# Side-chain preferences of a nanobody against a Paenibacillus SLH domain-containing protein

A surface that mixes exposed hydrophobic side chains, acidic groups and open backbone poses a chemical problem: a binder must cover the nonpolar parts without stranding polar groups away from water. The site considered here, on an SLH domain-containing protein from Paenibacillus, presented this mixture to a 125-residue nanobody (VHH). All structures and binding effects described below came from computational prediction, and none from experiment.

Target sequence: MSDTVTAKTFWVWTDKAAAKNPAYSRSGEPVWEKDLYNAPQWMIDQGLIQDAGDVDKEGQMSIFDLMG

Starting nanobody: DVQLVESGGGLVQPGGSLRLSCAASGFTFSRADMGWFRQAPGKEREFIGAIIAKGGEKYYADSEQGRFTISRDNSKNTLYLQMNSLRPEDTAVYYCAKLLMYDRGGDYIITKIYWGQGTLVTVSS

Predicted complex (target, then binder):
């Protein structure tokens, strides 16, 4: 794993990944566990993953929301 | 693959106590934020509380009124829920959860929840 990139938060799939491999990748969903924090550079180069903090997901829930 | 298996549920009398366990595998437990939820019949799944891996901070739903305590044992990859002063309204299926979250301005934004199978707690005379 010599060419890996560490996410600021964790890696999630992009729309491009979902279109390319819909059986394995859903846009905005976390990548598989082994690459969750450190992913191969080629996935970034191909636009397949992005940092979760850069995704604007409608209806995101927070811990403070759940508390009441 | 994230796997969460709850245990310790059962029948308990009102005013009693119960400790639930959640055996975790398929991820680095010590780095994971974890939580407990429950679902009473005919109701939506309800948040009970969460424990943050970094620092061990604990957050509880305002409605729990201090009766429940979340803890974890990283050496055993196990999450716990201690429930005291149980009432019939606590009857529900209790779910262990892995919370994939990130910090934004001092709050934690939930991206994904991985659910366990659930364990039934019945509080009745």
């Amino acid at each position: 794993m010599s060419d890996t990139v560490t996410a600021k938060t964790f890696w999630v799939w992009t729309d491009k990944a979902a279109a390319k491999n819909p059986a394995y990748s859903r846009s905005g969903e976390p990548v598989w566990e082994k690459d969750l924090y450190n992913a191969p550079q080629w996935m970034i180069d191909q636009g397949l993953i992005q940092d979760a903090g850069d995704v604007d997901k409608e209806g995101q829930m927070s811990i403070f929301d759940l508390m009441g | 693959d994230v796997q969460l298996v709850e245990s310790g549920g059962g029948l308990v009398q009102p005013g009693g106590s119960l400790r639930l366990s959640c055996a975790a595998s398929g991820f680095t437990f010590s780095r994971a934020d974890m939580g407990w939820f429950r679902q009473a019949p005919g109701k939506e799944r309800e948040f009970i509380g969460a424990i943050i891996a970094k620092g061990g901070e604990k957050y509880y739903a305002d409605s729990e009124q201090g009766r429940f305590t979340i803890s974890r044992d990283n050496s055993k990859n196990t999450l716990y829920l201690q429930m005291n002063s149980l009432r019939p309204e606590d009857t529900a299926v209790y779910y262990c959860a892995k919370l994939l979250m990130y910090d934004r301005g001092g709050d934690y934004i939930i991206t994904k929840i991985y659910w366990g199978q659930g364990t039934l707690v019945t509080v009745s005379s």

Numbering is sequential along each chain and follows no antibody scheme. Each trial mutated the working design, meaning the best nanobody so far, and was compared with it. Mutations were carried forward only where stated.

## CDR3 and its CDR1 neighbors

In trial 1, Y114L decreased predicted affinity. Tyr114 of CDR3 had only grazed target Pro30, and the leucine variant could not be placed reliably on the target. So marginal a contact did not readily explain the loss.

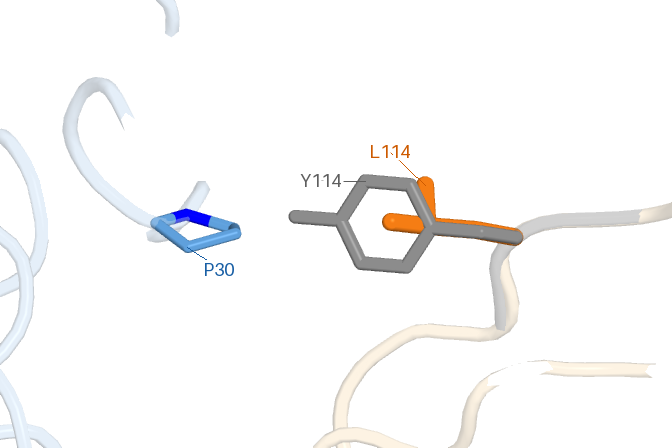
Y114L overlaid on the earlier pose near target Pro30, with the old side chain in gray, the new one in orange and target residues in blue. Here and below, any dashes link polar atoms that lie close in one sampled model; only those that persist from model to model count as bonds in the text.

Trial 2, M101F, was disfavored by the calculation. Met101 of CDR3 had rested against Ile63 in a target helix. A rigid ring may have fitted there less easily than flexible methionine, although the resulting complex was too uncertain to show this.

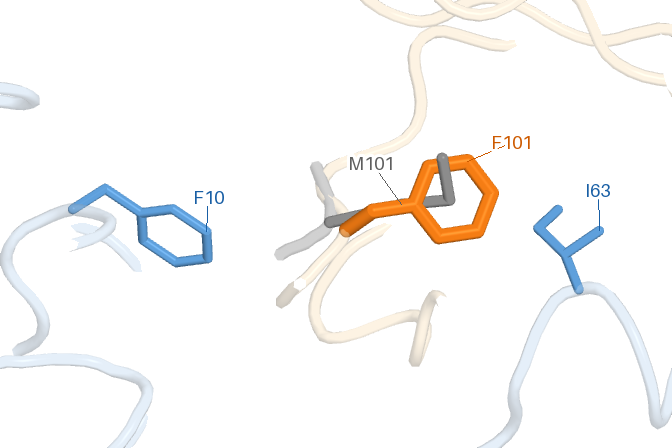
M101F overlaid on the earlier pose, with target Phe10 and Ile63.

K112A, in trial 3, was predicted to diminish binding sharply. Lys112 of CDR3 had formed a salt bridge with target Glu29 and lain against target Pro30. No dependable binding mode emerged, plausibly because alanine offers neither the charge nor the long aliphatic stem of lysine.

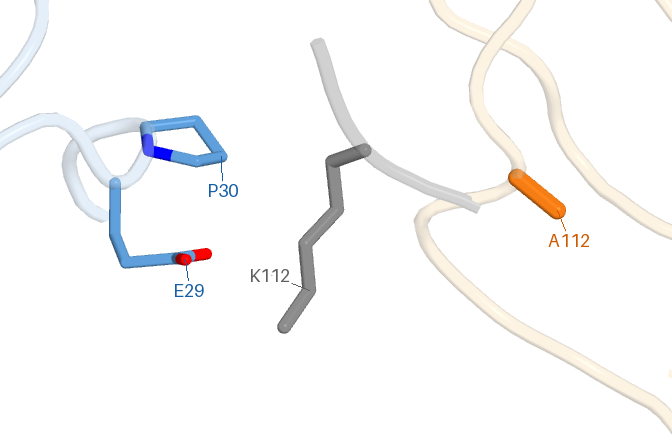
K112A overlaid on the earlier pose, with target Glu29 and Pro30.

With L100V in trial 4, predicted affinity decreased. Leu100 of CDR3 had nestled among target Phe10, Pro30 and Leu36. The variant's placement was uncertain, but valine, being shorter and branched nearer the backbone, probably filled this hydrophobic patch less well.

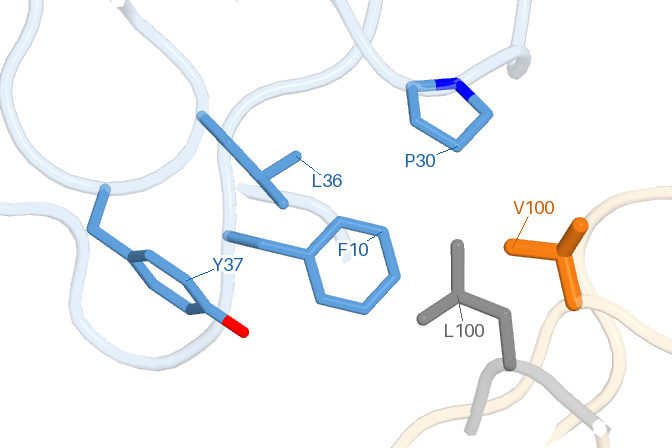
L100V with target Phe10, Pro30, Leu36 and Tyr37.

Trial 5 introduced R31Y/Y108N/I109H, which the calculation disfavored. Arg31 of CDR1 had lacked a stable contact. In CDR3, Tyr108 had met target Ile63 through packing and a backbone hydrogen bond, and Ile109 had touched target Gln60. The variant had no well-defined orientation; more polar CDR3 side chains may have weakened packing, but no mutation was isolated.

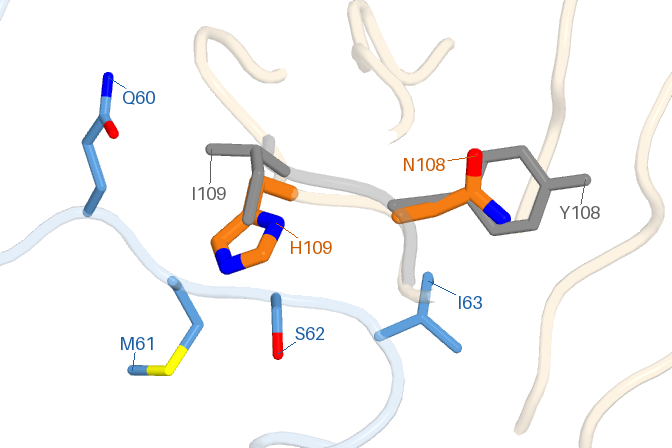
Y108N/I109H overlaid on the earlier pose, with target Gln60, Met61, Ser62 and Ile63.

In trial 6, K112V greatly decreased predicted affinity and left the complex unresolved. Valine offers more nonpolar surface than alanine, yet it likewise cannot pair with target Glu29. Together, the two replacements suggested that the charge or reach of binder Lys112 mattered.

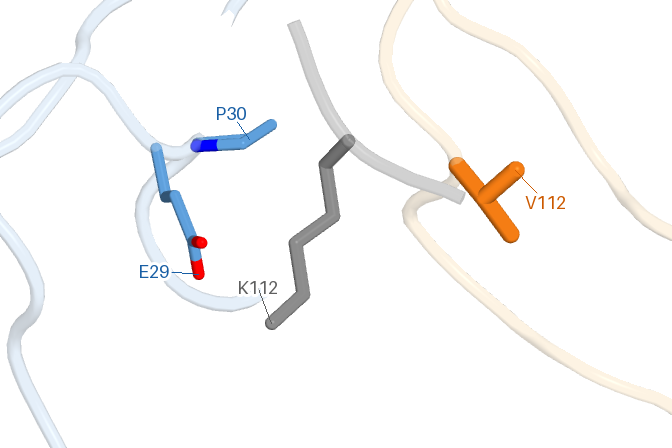
K112V with target Glu29 and Pro30.

F27L/R31F/Y102V, in trial 7, was predicted to diminish binding. In CDR1, Phe27 had only brushed target Glu33 and Arg31 had no steady partner, whereas Tyr102 of CDR3 had covered target Thr9, Phe10, Ala52 and Gly53. Loss of that broad ring was a plausible cause, though the combined mutations and an unreliable model prevented attribution.

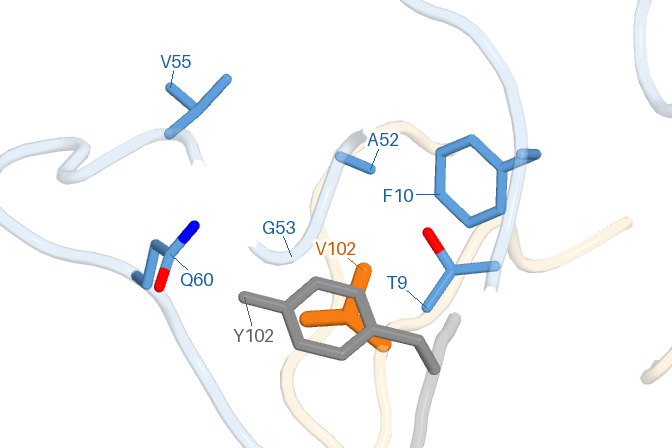
Y102V overlaid on the earlier pose, with target residues including Thr9, Phe10, Ala52 and Gly53.

## Around the target's C-terminal helix

Trial 8, Y59H, increased predicted affinity. Histidine at this CDR2 position lay against target Ile63 and Met67, as tyrosine had. Elsewhere, binder Ile110 gained contact with target Ser62, while binder Asp107 lost its hydrogen bond to the backbone of target Phe64. The smaller ring may have let the interface settle differently, but these changes did not clearly explain the gain. Y59H entered the working design.

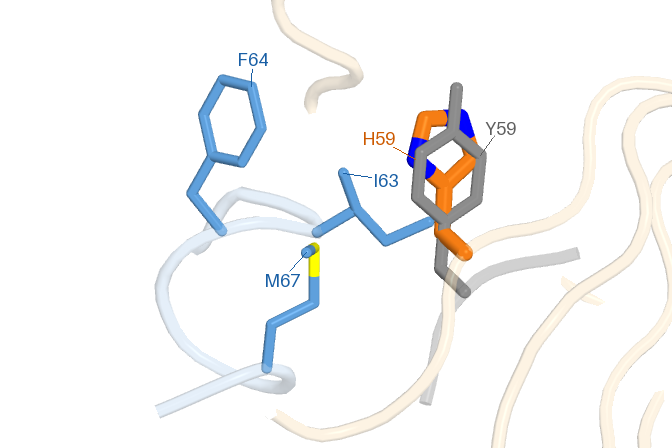
Y59H with target Ile63, Phe64 and Met67.

In trial 9, A50F/I109F/I110E was strongly disfavored by the calculation. Ala50 of CDR2 had scarcely reached target Ile63, and binder Ile109 had contacted target Gln60. Binder Ile110 had packed against target Ser62 and Leu66 while pairing backbones with target Met61. No trustworthy complex resulted. A carboxylate in largely nonpolar surroundings could have been responsible, as could crowding by either new ring.

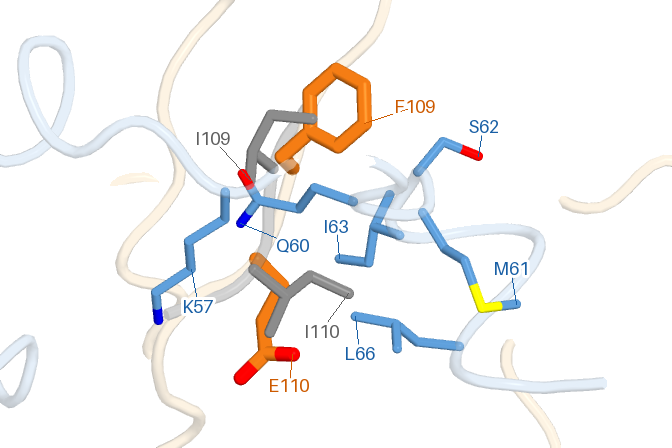
I109F/I110E with target residues including Gln60, Met61, Ser62 and Leu66.

## The periphery of the interface

Predicted affinity decreased with F29I in trial 10. Phe29 of CDR1 had made no persistent target contact, yet the variant could not be positioned with confidence. The contacts offered no explanation; the ring may have supported the nanobody's own loop structure.

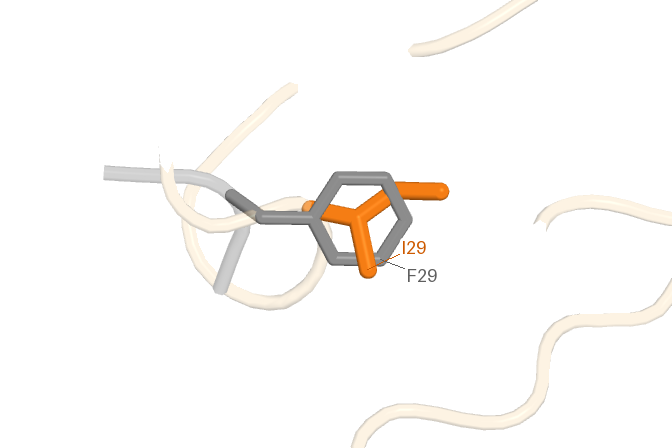
F29I, with no target residue close enough to be drawn.

D103R, in trial 11, was predicted to boost binding. Neither residue at this CDR3 position engaged the target steadily, but binder Asp107 regained its hydrogen bond to the backbone of target Phe64. The charge reversal may have suited the net acidic target or altered the loop's conformation. D103R joined Y59H in the working design.

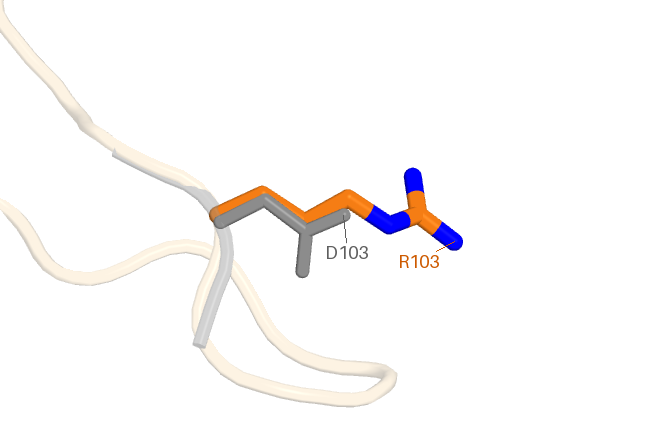
D103R, with no target residue within drawing range.

## CDR3 against the target's loops and helix edge

Trial 12, I110S, produced a large decrease in predicted affinity. Binder Ile110 had by then packed against target Met61, Ser62 and Leu66, keeping its backbone hydrogen bond to Met61. Serine could in principle make the same bond, so the absence of a settled binding mode pointed to a need for nonpolar bulk.

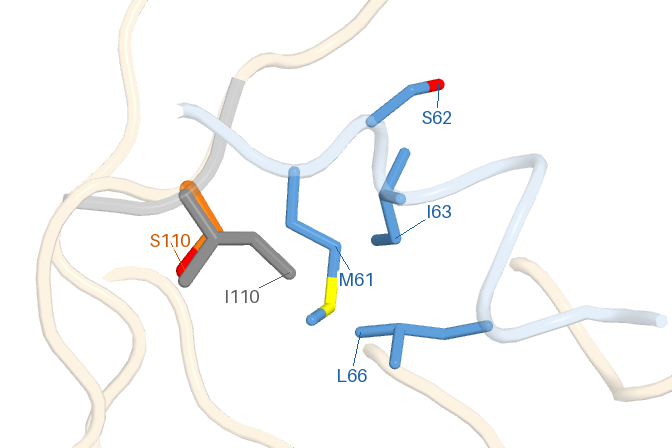
I110S with target Met61, Ser62, Ile63 and Leu66.

K98H left predicted affinity essentially unchanged in trial 13 and was not retained. Lys98 of CDR3 had formed a salt bridge with target Glu33, whereas histidine found no lasting partner. The hydrogen bond from binder Asp107 to the backbone of target Phe64 also disappeared. This salt bridge thus appeared dispensable, perhaps because ion pairs often barely repay the cost of shedding water.

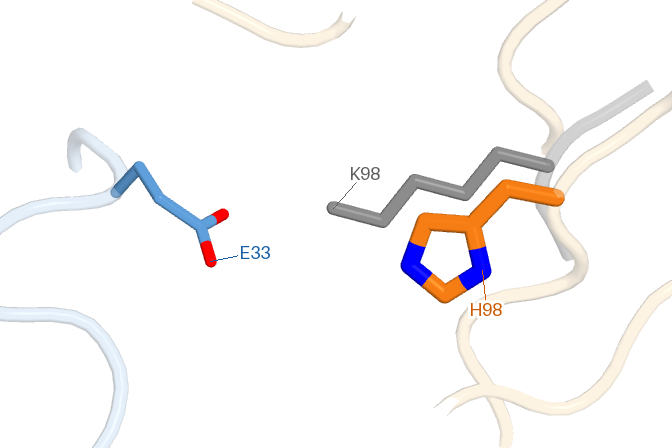
K98H with target Glu33.

In trial 14, L100I/D107V/T111Y was predicted to diminish binding severely. Within CDR3, Leu100 had occupied the patch around target Pro30, Asp107 had hydrogen-bonded to target Ser62 and the Phe64 backbone, and Thr111 had touched target Phe10. The variant's arrangement was indeterminate. Valine cannot make those side-chain hydrogen bonds, and the other mutations changed shape or size, so any of them could have contributed.

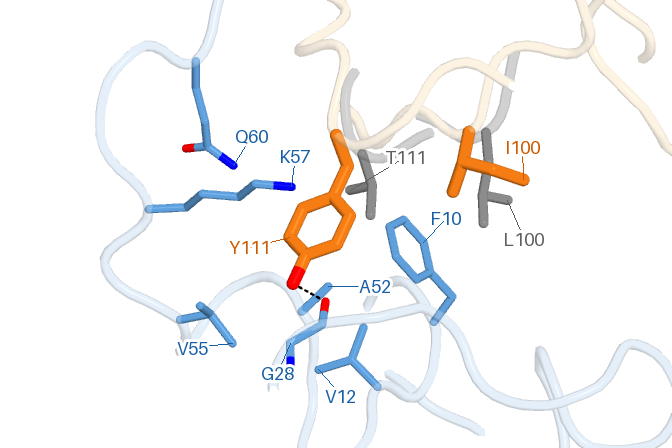
L100I/T111Y with target residues including Phe10, Val12, Gly28 and Lys57.

Trial 15 introduced H59Y/I110V/T111Y, which the calculation favored. Where binder Thr111 had touched only target Phe10, Tyr111 also reached target Val12, Gly28, Pro30, Ala52 and Lys57, and hydrogen-bonded to the Gly28 backbone. Binder Val110 kept the backbone bond to target Met61 and the packing against Met61 and Ser62, but no longer reached Leu66. The restored Tyr59 of CDR2 contacted target Phe64 as well as Ile63 and Met67, while binder Tyr102 lost a hydrogen bond to target Gln60.

A ring with a polar tip seemed well matched to the space around binder position 111, although the gain could not be assigned to one mutation. The result also showed that T111Y, shared with trial 14, could be accommodated in a different combination. All three mutations entered the working design.

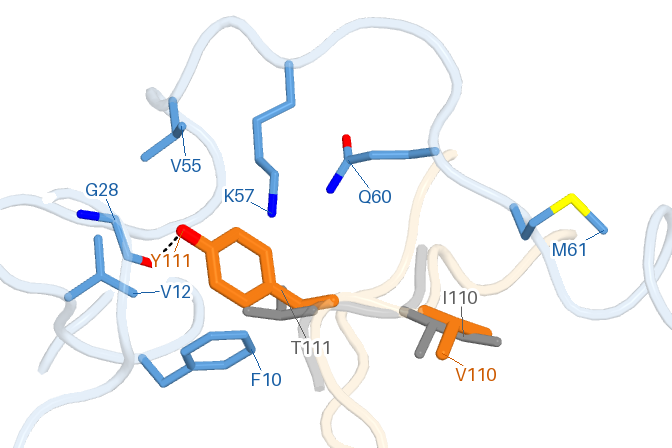
I110V/T111Y with target residues including Phe10, Val12, Gly28, Lys57 and Met61.

In trial 16, G106L made no appreciable difference to predicted binding and was set aside. Gly106 of CDR3 had skimmed target Phe64, and leucine packed against that ring. The added contact may have been too exposed to help, or offset by the loss of glycine's backbone freedom.

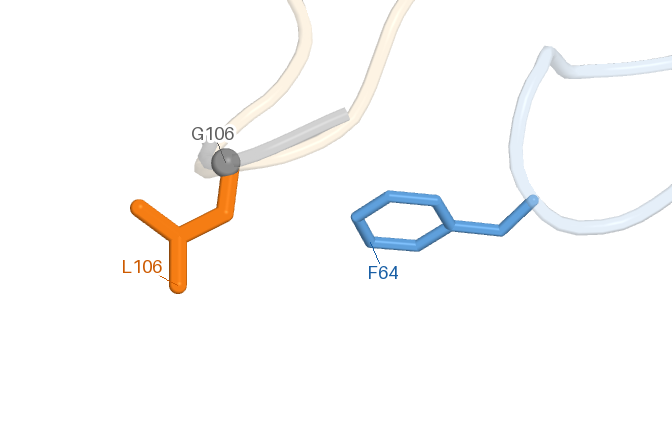
G106L with target Phe64.

With L100K in trial 17, predicted affinity decreased steeply. Binder Leu100 had sat against target Phe10, Pro30 and Leu36, none of whose side chains can neutralize an ammonium group. No credible complex was obtained, consistent with a penalty for placing charge on this nonpolar patch.

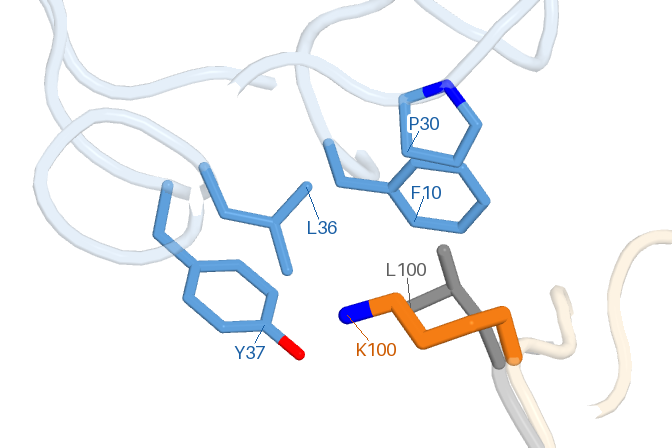
L100K overlaid on the earlier pose, with target Phe10, Pro30, Leu36 and Tyr37.

Y59L/Y102W/V110E, in trial 18, was heavily disfavored by the calculation. Binder Tyr59 had covered target Ile63, Phe64 and Met67; binder Tyr102 had spanned target Thr9, Phe10, Ala52 and Gly53; and binder Val110 had adjoined target Met61 and Ser62. The new contacts could not be established. Glutamate at binder position 110 again accompanied a large loss, as in trial 9, but neither trial separated it from the other mutations.

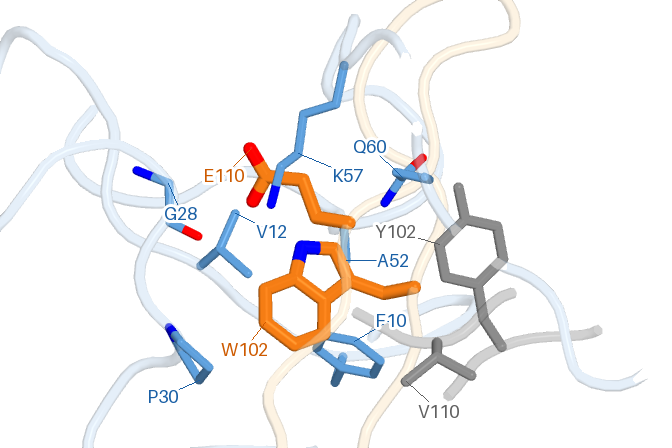
Y102W/V110E overlaid on the earlier pose, with target residues including Phe10, Ala52, Lys57 and Gln60.

## The interface as a whole

The best design was that of trial 15, and its predicted binding was far better than that of the starting nanobody. Because position 59 had reverted to tyrosine, its net mutations were D103R/I110V/T111Y.

Final nanobody: DVQLVESGGGLVQPGGSLRLSCAASGFTFSRADMGWFRQAPGKEREFIGAIIAKGGEKYYADSEQGRFTISRDNSKNTLYLQMNSLRPEDTAVYYCAKLLMYRRGGDYIVYKIYWGQGTLVTVSS

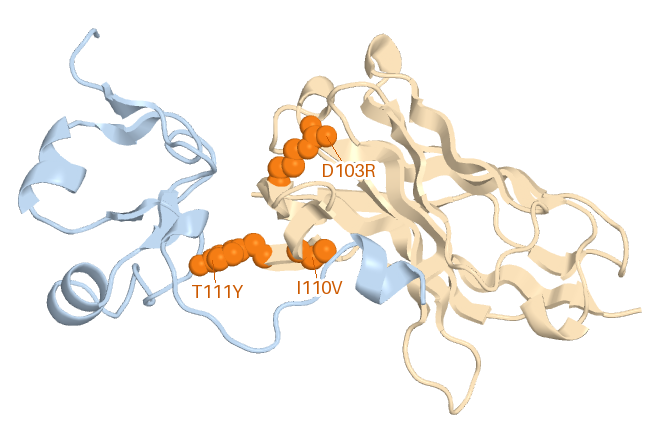
The whole final complex, with the target in pale blue, the binder in pale orange and side chains that differ from the start as orange spheres.

In this confidently modelled complex, CDR3 carried most of the interface. Binder Tyr108 and Val110 paired backbones with target Ile63 and Met61, respectively, and binder Asp107 hydrogen-bonded to target Ser62 and the backbone of Ile63 and Phe64. The nanobody's framework residues Phe37, Phe47 and Asp62, never varied, together covered target Leu66 and Met67.

The predictions favored a binder with leucine at 100 for the hydrophobic patch, methionine at 101 against target Ile63, and lysine at 112 beside target Glu29. They also favored a branched nonpolar residue at 110 and, in combination with Val110 and Tyr59, a tyrosine at 111 reaching the backbone of target Gly28. Arginine was preferred to aspartate at binder position 103, while 59 accepted histidine or tyrosine, and 98 and 106 each tolerated the replacement tried.

The calculations argued against shortening or charging binder Leu100, placing a polar residue at 110, or exchanging Lys112 for a small nonpolar one. Binder Tyr102 and Asp107 seemed worth preserving, although they were changed only alongside other positions. Even binder Phe29 and Tyr114, with little or no target contact, were predicted to serve better than the aliphatic residues tried in their place.